# Reading the interface of a minibinder against a rhodanese-like domain

A phenylalanine on a strand near the target's N-terminus is the landmark of this site, and both helices of the starting minibinder leaned on it. The target is a rhodanese-like domain protein from Paracoccaceae, and the binder is 63 residues long. Nothing here was measured: the complexes were predicted, and each mutation was judged by its computed interface.

Target sequence: MGLSSVEFEFGGQSLSIRRAADGESKLPSTYAQSDRTCPEHCIEPGTAAAGVKTLTELEVFAFMQQNVSLGTGLLIDARLPTEYADGTIPGAISVPGATLVGNNPYREDLLLALGAKGAIGQMDFSGAFDLLIFDDGPWSPTARQAVQLLLDAGYPAQKILYYRGGLQMWHVLGLYTESSSTRLLTG

Starting binder: PSRFSPEFIEQMRLPFEAAVKAFRVALYEAAGNPDEETSEEIEEKVEFHERIQEPRLEVIKAA

Predicted structure:
Amino acid sequence: MGLSSVEFEFGGQSLSIRRAADGESKLPSTYAQSDRTCPEHCIEPGTAAAGVKTLTELEVFAFMQQNVSLGTGLLIDARLPTEYADGTIPGAISVPGATLVGNNPYREDLLLALGAKGAIGQMDFSGAFDLLIFDDGPWSPTARQAVQLLLDAGYPAQKILYYRGGLQMWHVLGLYTESSSTRLLTG
Amino acid sequence: PSRFSPEFIEQMRLPFEAAVKAFRVALYEAAGNPDEETSEEIEEKVEFHERIQEPRLEVIKAA
């Protein structure tokens, strides 16, 4: 599909994912490096964990149009807040992976905010958000680690999805990001 | 305006607020027993995390 934009709703407000026209986009230097150290699963299997579906870009668009628009799913940027601020996928929220570490006393409160009920060890996730989790790309362990921490806490694998391409592939394909710093300066 | 009930807006807002609180705790746990200067740096990072999500929260509130 050669779509120039995809529209979706987040919290009842209309947002869009837009693609640059020919000659209008340049790959940011942050994502232009091709010789990064490749962690364990960088080239090998494209899954984060058993039962967790790995999405491509068109499936990310569908998630935004369906799950996010209905208020039943969240797009989660697992990177640090400074990275989120420099540029993220439109509609993403900032949930750094460290928030999910098992000895974080607010981990339970975060799971409850994600729609779980009960207490760690006996939680009911039937009403919890579907979560689409991403980071910078396949070389980054951050999103995979966040997925595992959610599974360790009892989150159903069927409610977790992983965008393996991350921000590097997003930029390679000419898809625009949203910057908090740019918005604050222009607002 | 019925699809933007106060309950719906509150449900969408909770993950933002919870993430900020959990990140604050993660920073303090990583620091161990921080002195006053380190604690101030941590609070600056927390305030930054909250501030960068304000545009997203404003979108939800405006709905």
């Amino acid at each position: 599909m050669g779509l120039s934009s995809v529209e979706f709703e987040f919290g009842g407000q209309s947002l869009s994912i837009r693609r640059a026209a020919d000659g209008e986009s340049k790959l940011p230097s942050t994502y232009a490096q091709s010789d990064r150290t490749c962690p364990e699963h960088c080239i090998e299997p494209g899954t984060a964990a058993a039962g967790v579906k790995t999405l491509t870009e068109l499936e990310v668009f569908a998630f935004m149009q369906q799950n996010v628009s209905l208020g039943t799913g969240l797009l989660i940027d697992a990177r640090l807040p400074t990275e989120y601020a420099d540029g993220t996928i439109p509609g993403a929220i900032s949930v750094p992976g460290a928030t999910l570490v098992g000895n974080n006393p607010y981990r339970e409160d975060l799971l409850l905010a994600l729609g779980a009920k009960g207490a760690i060890g006996q939680m009911d996730f039937s009403g919890a958000f579907d979560l689409l989790i991403f980071d910078d790309g396949p070389w980054s362990p951050t999103a995979r680690q966040a997925v595992q921490l959610l599974l360790d806490a009892g989150y159903p694998a069927q409610k977790i999805l992983y965008y393996r391409g991350g921000l590097q592939m997003w930029h390679v394909l000419g898809l625009y990001t949203e910057s908090s710093s740019t918005r604050l300066l222009t607002g | 305006p019925s699809r933007f009930s106060p309950e719906f807006i509150e449900q969408m807002r909770l993950p933002f607020e919870a993430a900020v609180k959990a990140f604050r705790v993660a920073l303090y746990e990583a620091a161990g027993n921080p002195d006053e200067e380190t604690s101030e740096e941590i609070e600056e990072k927390v305030e930054f995390h909250e501030r960068i999500q304000e545009p997203r929260l404003e979108v939800i509130k405006a709905a």

Each mutant was made from the best design up to that point, called the reference, and compared with it. All mutations are in the binder.

## E58->F

The mutation E58->F put an aromatic ring on helix 2, where the glutamate had no consistent contact with the target. The mutant ranked far lower, and it could not be placed reliably on the target. Lost contacts cannot explain this, though the glutamate may have helped the binder's own helix.

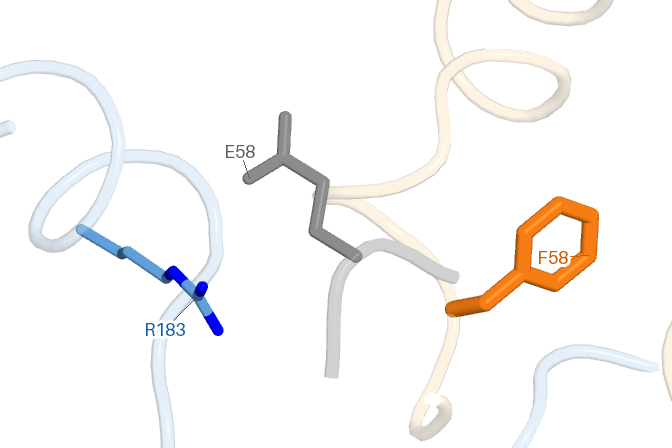
E58->F overlaid on the earlier design's pose near target R183, with the old side chain in gray, the new one in orange and target residues in blue. Each close-up shows one of several predicted models, with close polar atoms joined by dashes; the text goes by what most predictions agree on, which may be fewer bonds.

## A63->L

The binder's last residue rested against target G12 and Q13, and A63->L enlarged it. This was predicted to be severely damaging. No dependable binding geometry emerged, so it is only a guess that leucine was too bulky to lie where alanine had.

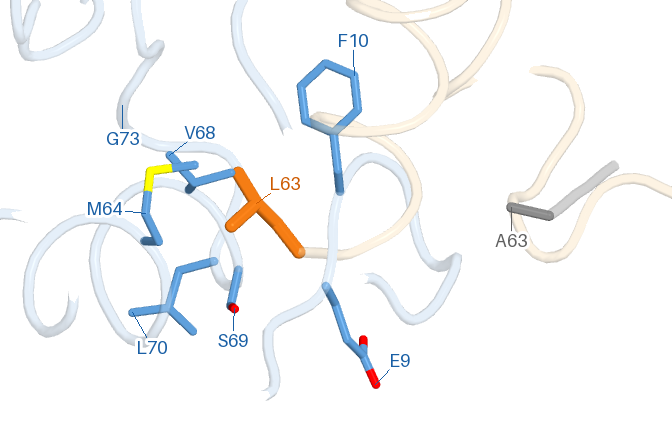
A63->L superimposed on the earlier pose, with target E9, F10, M64, V68, S69, L70 and G73.

## I52->N

On helix 2, I52->N replaced a side chain nestled among target P81, Y84, A85 and S180. The modelled interface deteriorated sharply, leaving the binder's position uncertain. That patch is largely nonpolar, and an amide would probably pay to shed water there without finding good partners.

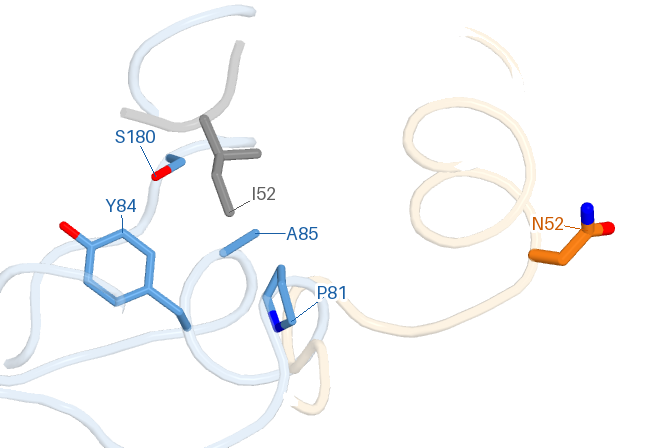
I52->N laid onto the earlier pose, among target P81, Y84, A85 and S180.

## F4->Y

F4->Y added a hydroxyl to a ring in the binder's N-terminal loop that lay over target G11 and G12. The mutation was predicted to be tolerated, with no clear gain, and the reference kept F4. Tyrosine preserved both contacts and hydrogen-bonded to the G12 backbone, a bond that may have been worth little more than one to water.

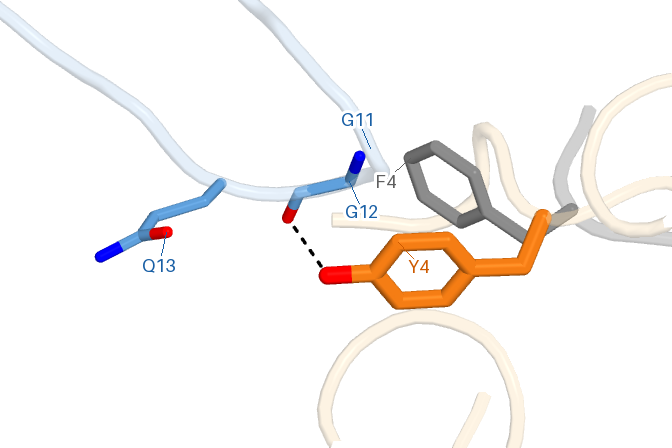
F4->Y beside target G11, G12 and Q13.

## F16->W

In helix 1, F16->W enlarged a ring that touched target F10 and I93. The mutant underperformed in silico. Its docking was too uncertain to read contacts from, but the indole may have been too large for the space.

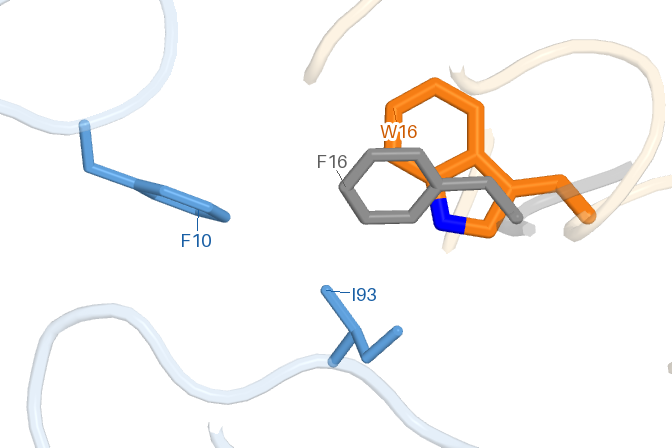
F16->W with target F10 and I93.

## A62->I

A62->I changed a residue in the C-terminal loop that only grazed target Q13. This mutant ranked lower and gave no trustworthy placement. So marginal a contact does not explain the drop.

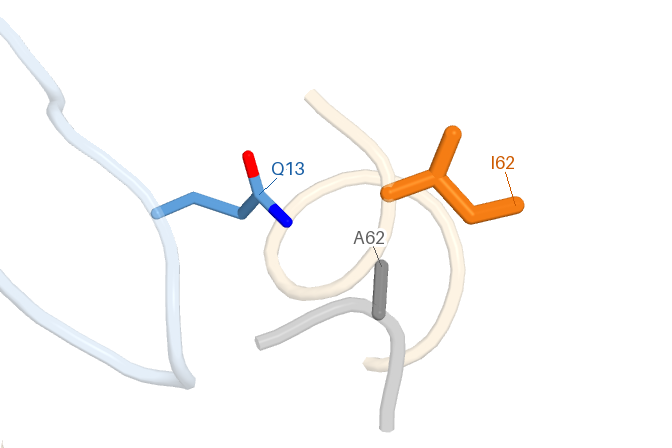
A62->I next to target Q13.

## F48->Q

The helix 2 ring replaced in F48->Q covered P81, T82 and A85 on a target helix. The mutation was expected to reduce affinity, and the prediction did not settle on a convincing complex. A flexible, polar glutamine is presumably a poor substitute for a broad hydrophobic face.

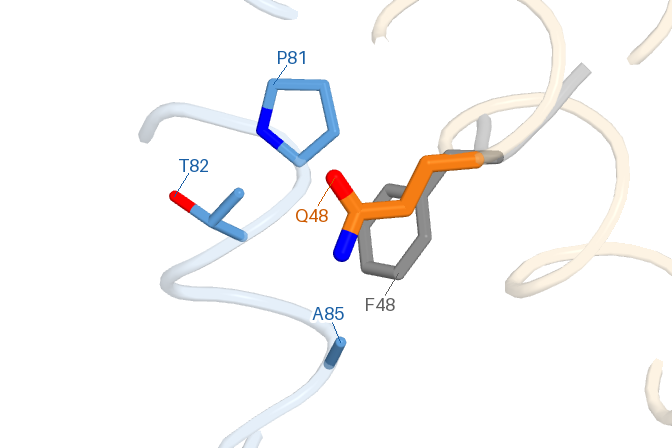
F48->Q with target P81, T82 and A85.

## R56->N

R56->N shortened a helix 2 arginine that lay against target F10 and G91 and formed a salt bridge with target E178. The mutant fell far below the reference in the ranking, with no reliable binding mode. Asparagine has neither the charge nor the reach of arginine, so it probably gave up both the ion pair and the packing.

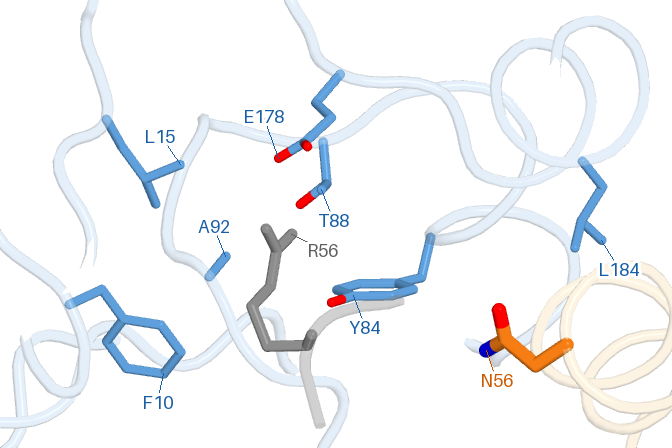
R56->N overlaid on the earlier pose, with target residues including F10, Y84, A92 and E178.

## F16->I

F16->I put a branched aliphatic side chain in place of the ring contacting target F10 and I93. It was predicted to be highly damaging, and the arrangement of the complex was left in doubt. Since both tryptophan and isoleucine lost to phenylalanine, this position seems to depend on shape as well as hydrophobicity.

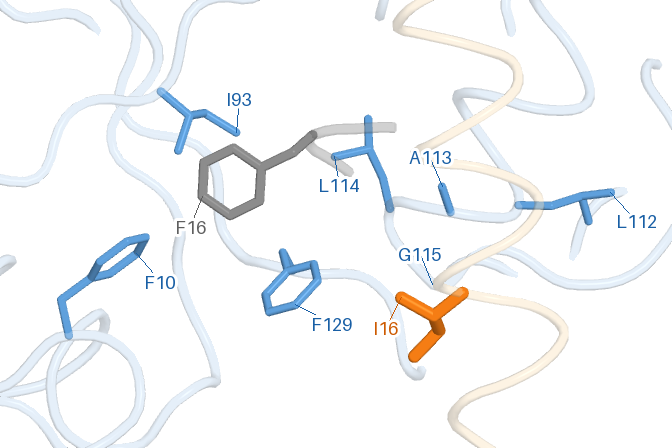
F16->I superimposed on the earlier pose, with target residues including F10, I93, L114 and F129.

## P15->L

P15->L replaced a proline within helix 1 that touched target L74, A113 and L114. The modelled interface improved greatly, and this mutant became the reference.

Leucine stayed against target A113 and L114 while the contacts around it shifted. Binder F8 reached target F129, and binder M12 reached target L74 and I93. Meanwhile binder L14, F16 and A19 lost touch with target A113, F10 and V95, respectively. Proline lacks the backbone NH needed for helical hydrogen bonding, so leucine plausibly gave a more regular helix while still suiting this nonpolar patch.

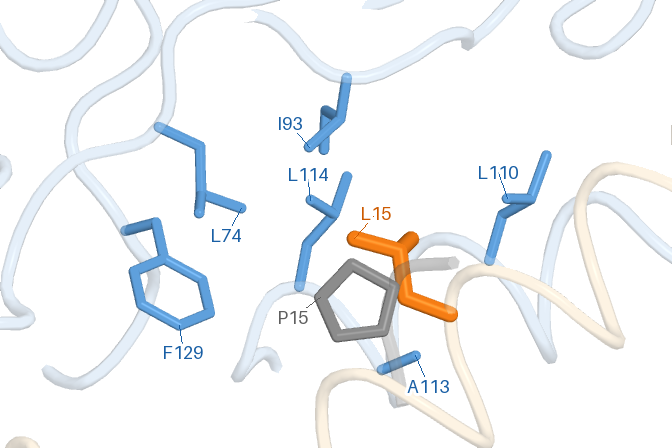
P15->L with target L74, I93, L110, A113, L114 and F129.

## R3->K

In the new reference, the loop arginine changed by R3->K formed a salt bridge with target E9, hydrogen-bonded to the backbone of target S69 and touched target L70. The ranking was essentially unchanged, so R3 stayed. Lysine retained only the salt bridge, which suggests that the other contacts added little.

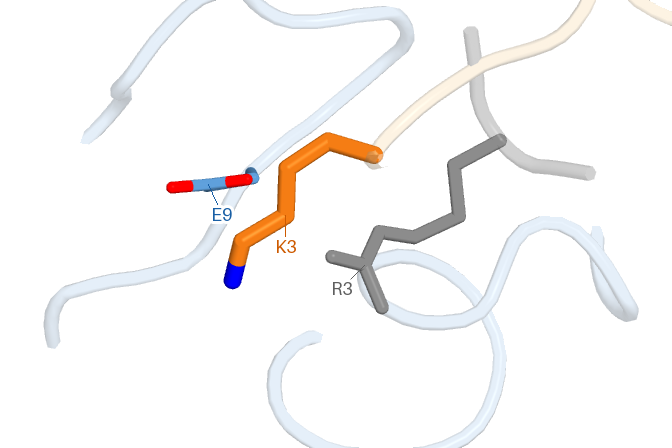
R3->K near target E9, with the old binder laid onto the new pose.

## A19->W

A19->W placed the largest side chain at a helix 1 position that just brushed target S94, T99 and L110. The mutant underperformed badly in silico.

Tryptophan did contact target V95, T99 and L110, and binder A22 and Q53 gained contacts too. However, binder M12 lost target I93, binder F23 lost target L80, and binder H49 lost its hydrogen bond to the backbone of target S94. The ring may have acted as a wedge, making its own contacts at the expense of the surrounding fit.

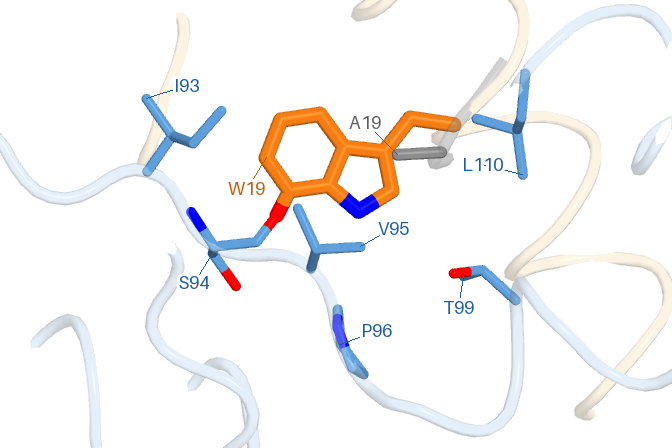
A19->W among target I93, S94, V95, P96, T99 and L110.

## P55->E

P55->E exchanged a helix 2 proline that had no persistent target contact in the reference. It was predicted to be advantageous and was carried forward alongside L15.

Glutamate lay against target S180 and hydrogen-bonded to target S180, S181 and T182, including the S181 backbone. Elsewhere, binder F8 gained target L74 and binder M12 traded target I93 for F129. Binder H49 lost its bond to the backbone of target S94, and binder R56 left target G91. Hydroxyls and backbone NH groups are good donors for a carboxylate, which may account for the gain. Removing a helical proline could also have helped, and this mutant cannot separate the two effects.

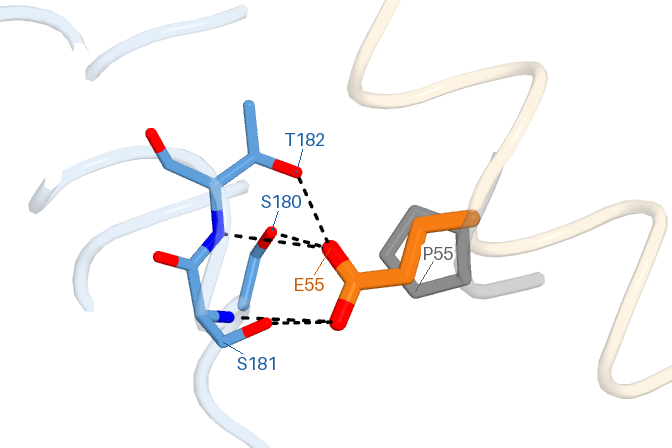
P55->E with target S180, S181 and T182.

## A18->V

On helix 1, A18->V added bulk where alanine met target D109 and L110. The mutant ranked level with the reference and was not kept. Valine had the same partners, and binder Q11 picked up a hydrogen bond to the backbone of target L112. Apparently there was room for a slightly larger group but little to gain from it.

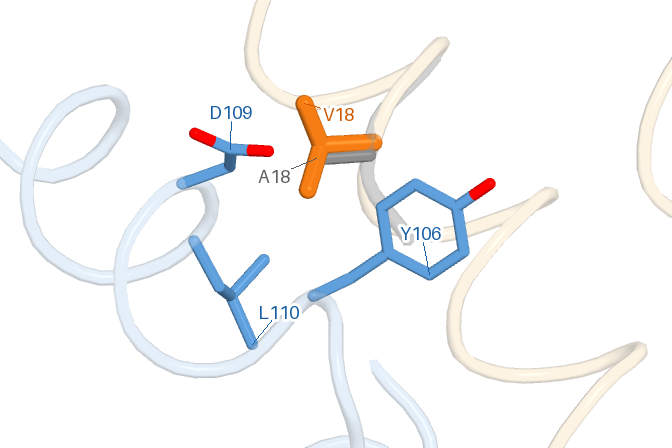
A18->V beside target Y106, D109 and L110.

## V59->N

V59->N made a polar residue of a helix 2 valine that touched target F10. The predicted effect was neutral, and V59 remained. Asparagine contacted target Q13 instead, and among other shifts, binder F8 and M12 moved onto target F10, perhaps compensating for the valine.

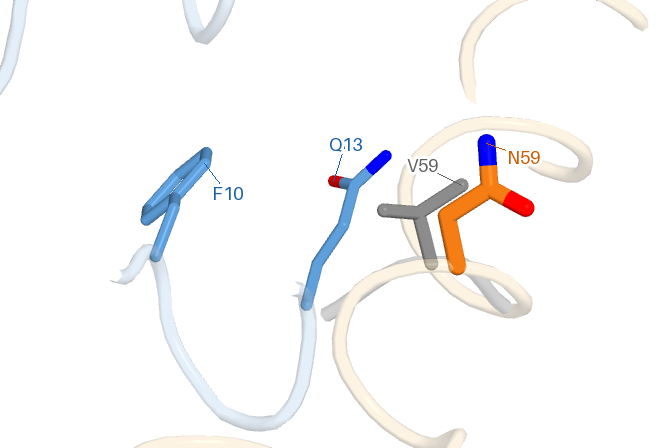
V59->N with target F10 and Q13.

## Q11->L

The helix 1 glutamine replaced in Q11->L hydrogen-bonded to the backbone of target A113 and leaned on target F129. The modelled interface was about as good as before, so the reference stood. Leucine made nonpolar contact with both residues, which may have offset the missing hydrogen bond.

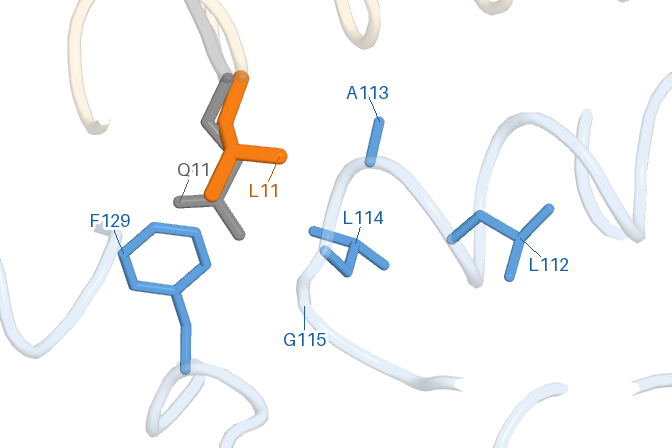
Q11->L with target L112, A113, L114, G115 and F129.

## The resulting design

The best design combined P15->L and P55->E. It ranked far higher than the start, and its interface was predicted with confidence.

Final binder: PSRFSPEFIEQMRLLFEAAVKAFRVALYEAAGNPDEETSEEIEEKVEFHERIQEERLEVIKAA

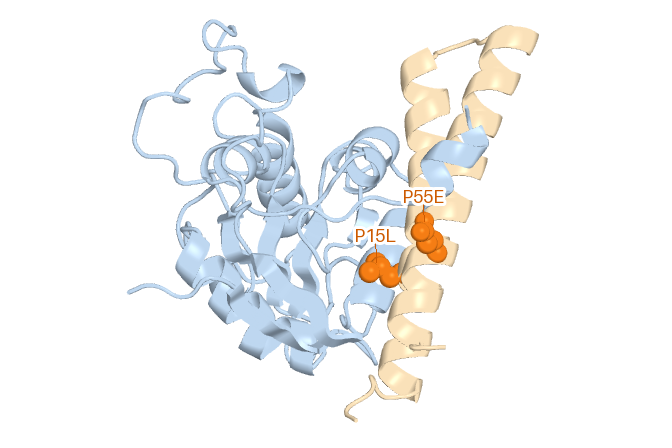
The whole final complex, with the target in pale blue, the binder in pale orange and the side chains that differ from the start as orange spheres.

## What this target wants from a binder

On binder helix 1, the predictions favor well-fitted hydrophobic side chains: leucine at 15 against target A113 and L114, phenylalanine at 16 against target I93, and a small residue at 19. Binder F23 and H49 also sat in the modelled interface, around target P81 and P96, but neither was mutated.

On helix 2, they favor phenylalanine at 48 and isoleucine at 52 over the target helix spanning P81 to A85. Next to these come the charged residues, with glutamate at 55 accepting hydrogen bonds from target S180 to T182 and arginine at 56 pairing with target E178.

Binder positions 3, 4, 11, 18 and 59 each accepted the one alternative tried, without clear benefit. The predictions argue against proline at 15 or 55, polar amides at 48, 52 or 56, tryptophan or isoleucine at 16, and tryptophan at 19. They also disfavor bulky hydrophobic residues at 58, 62 and 63, however peripheral those positions look.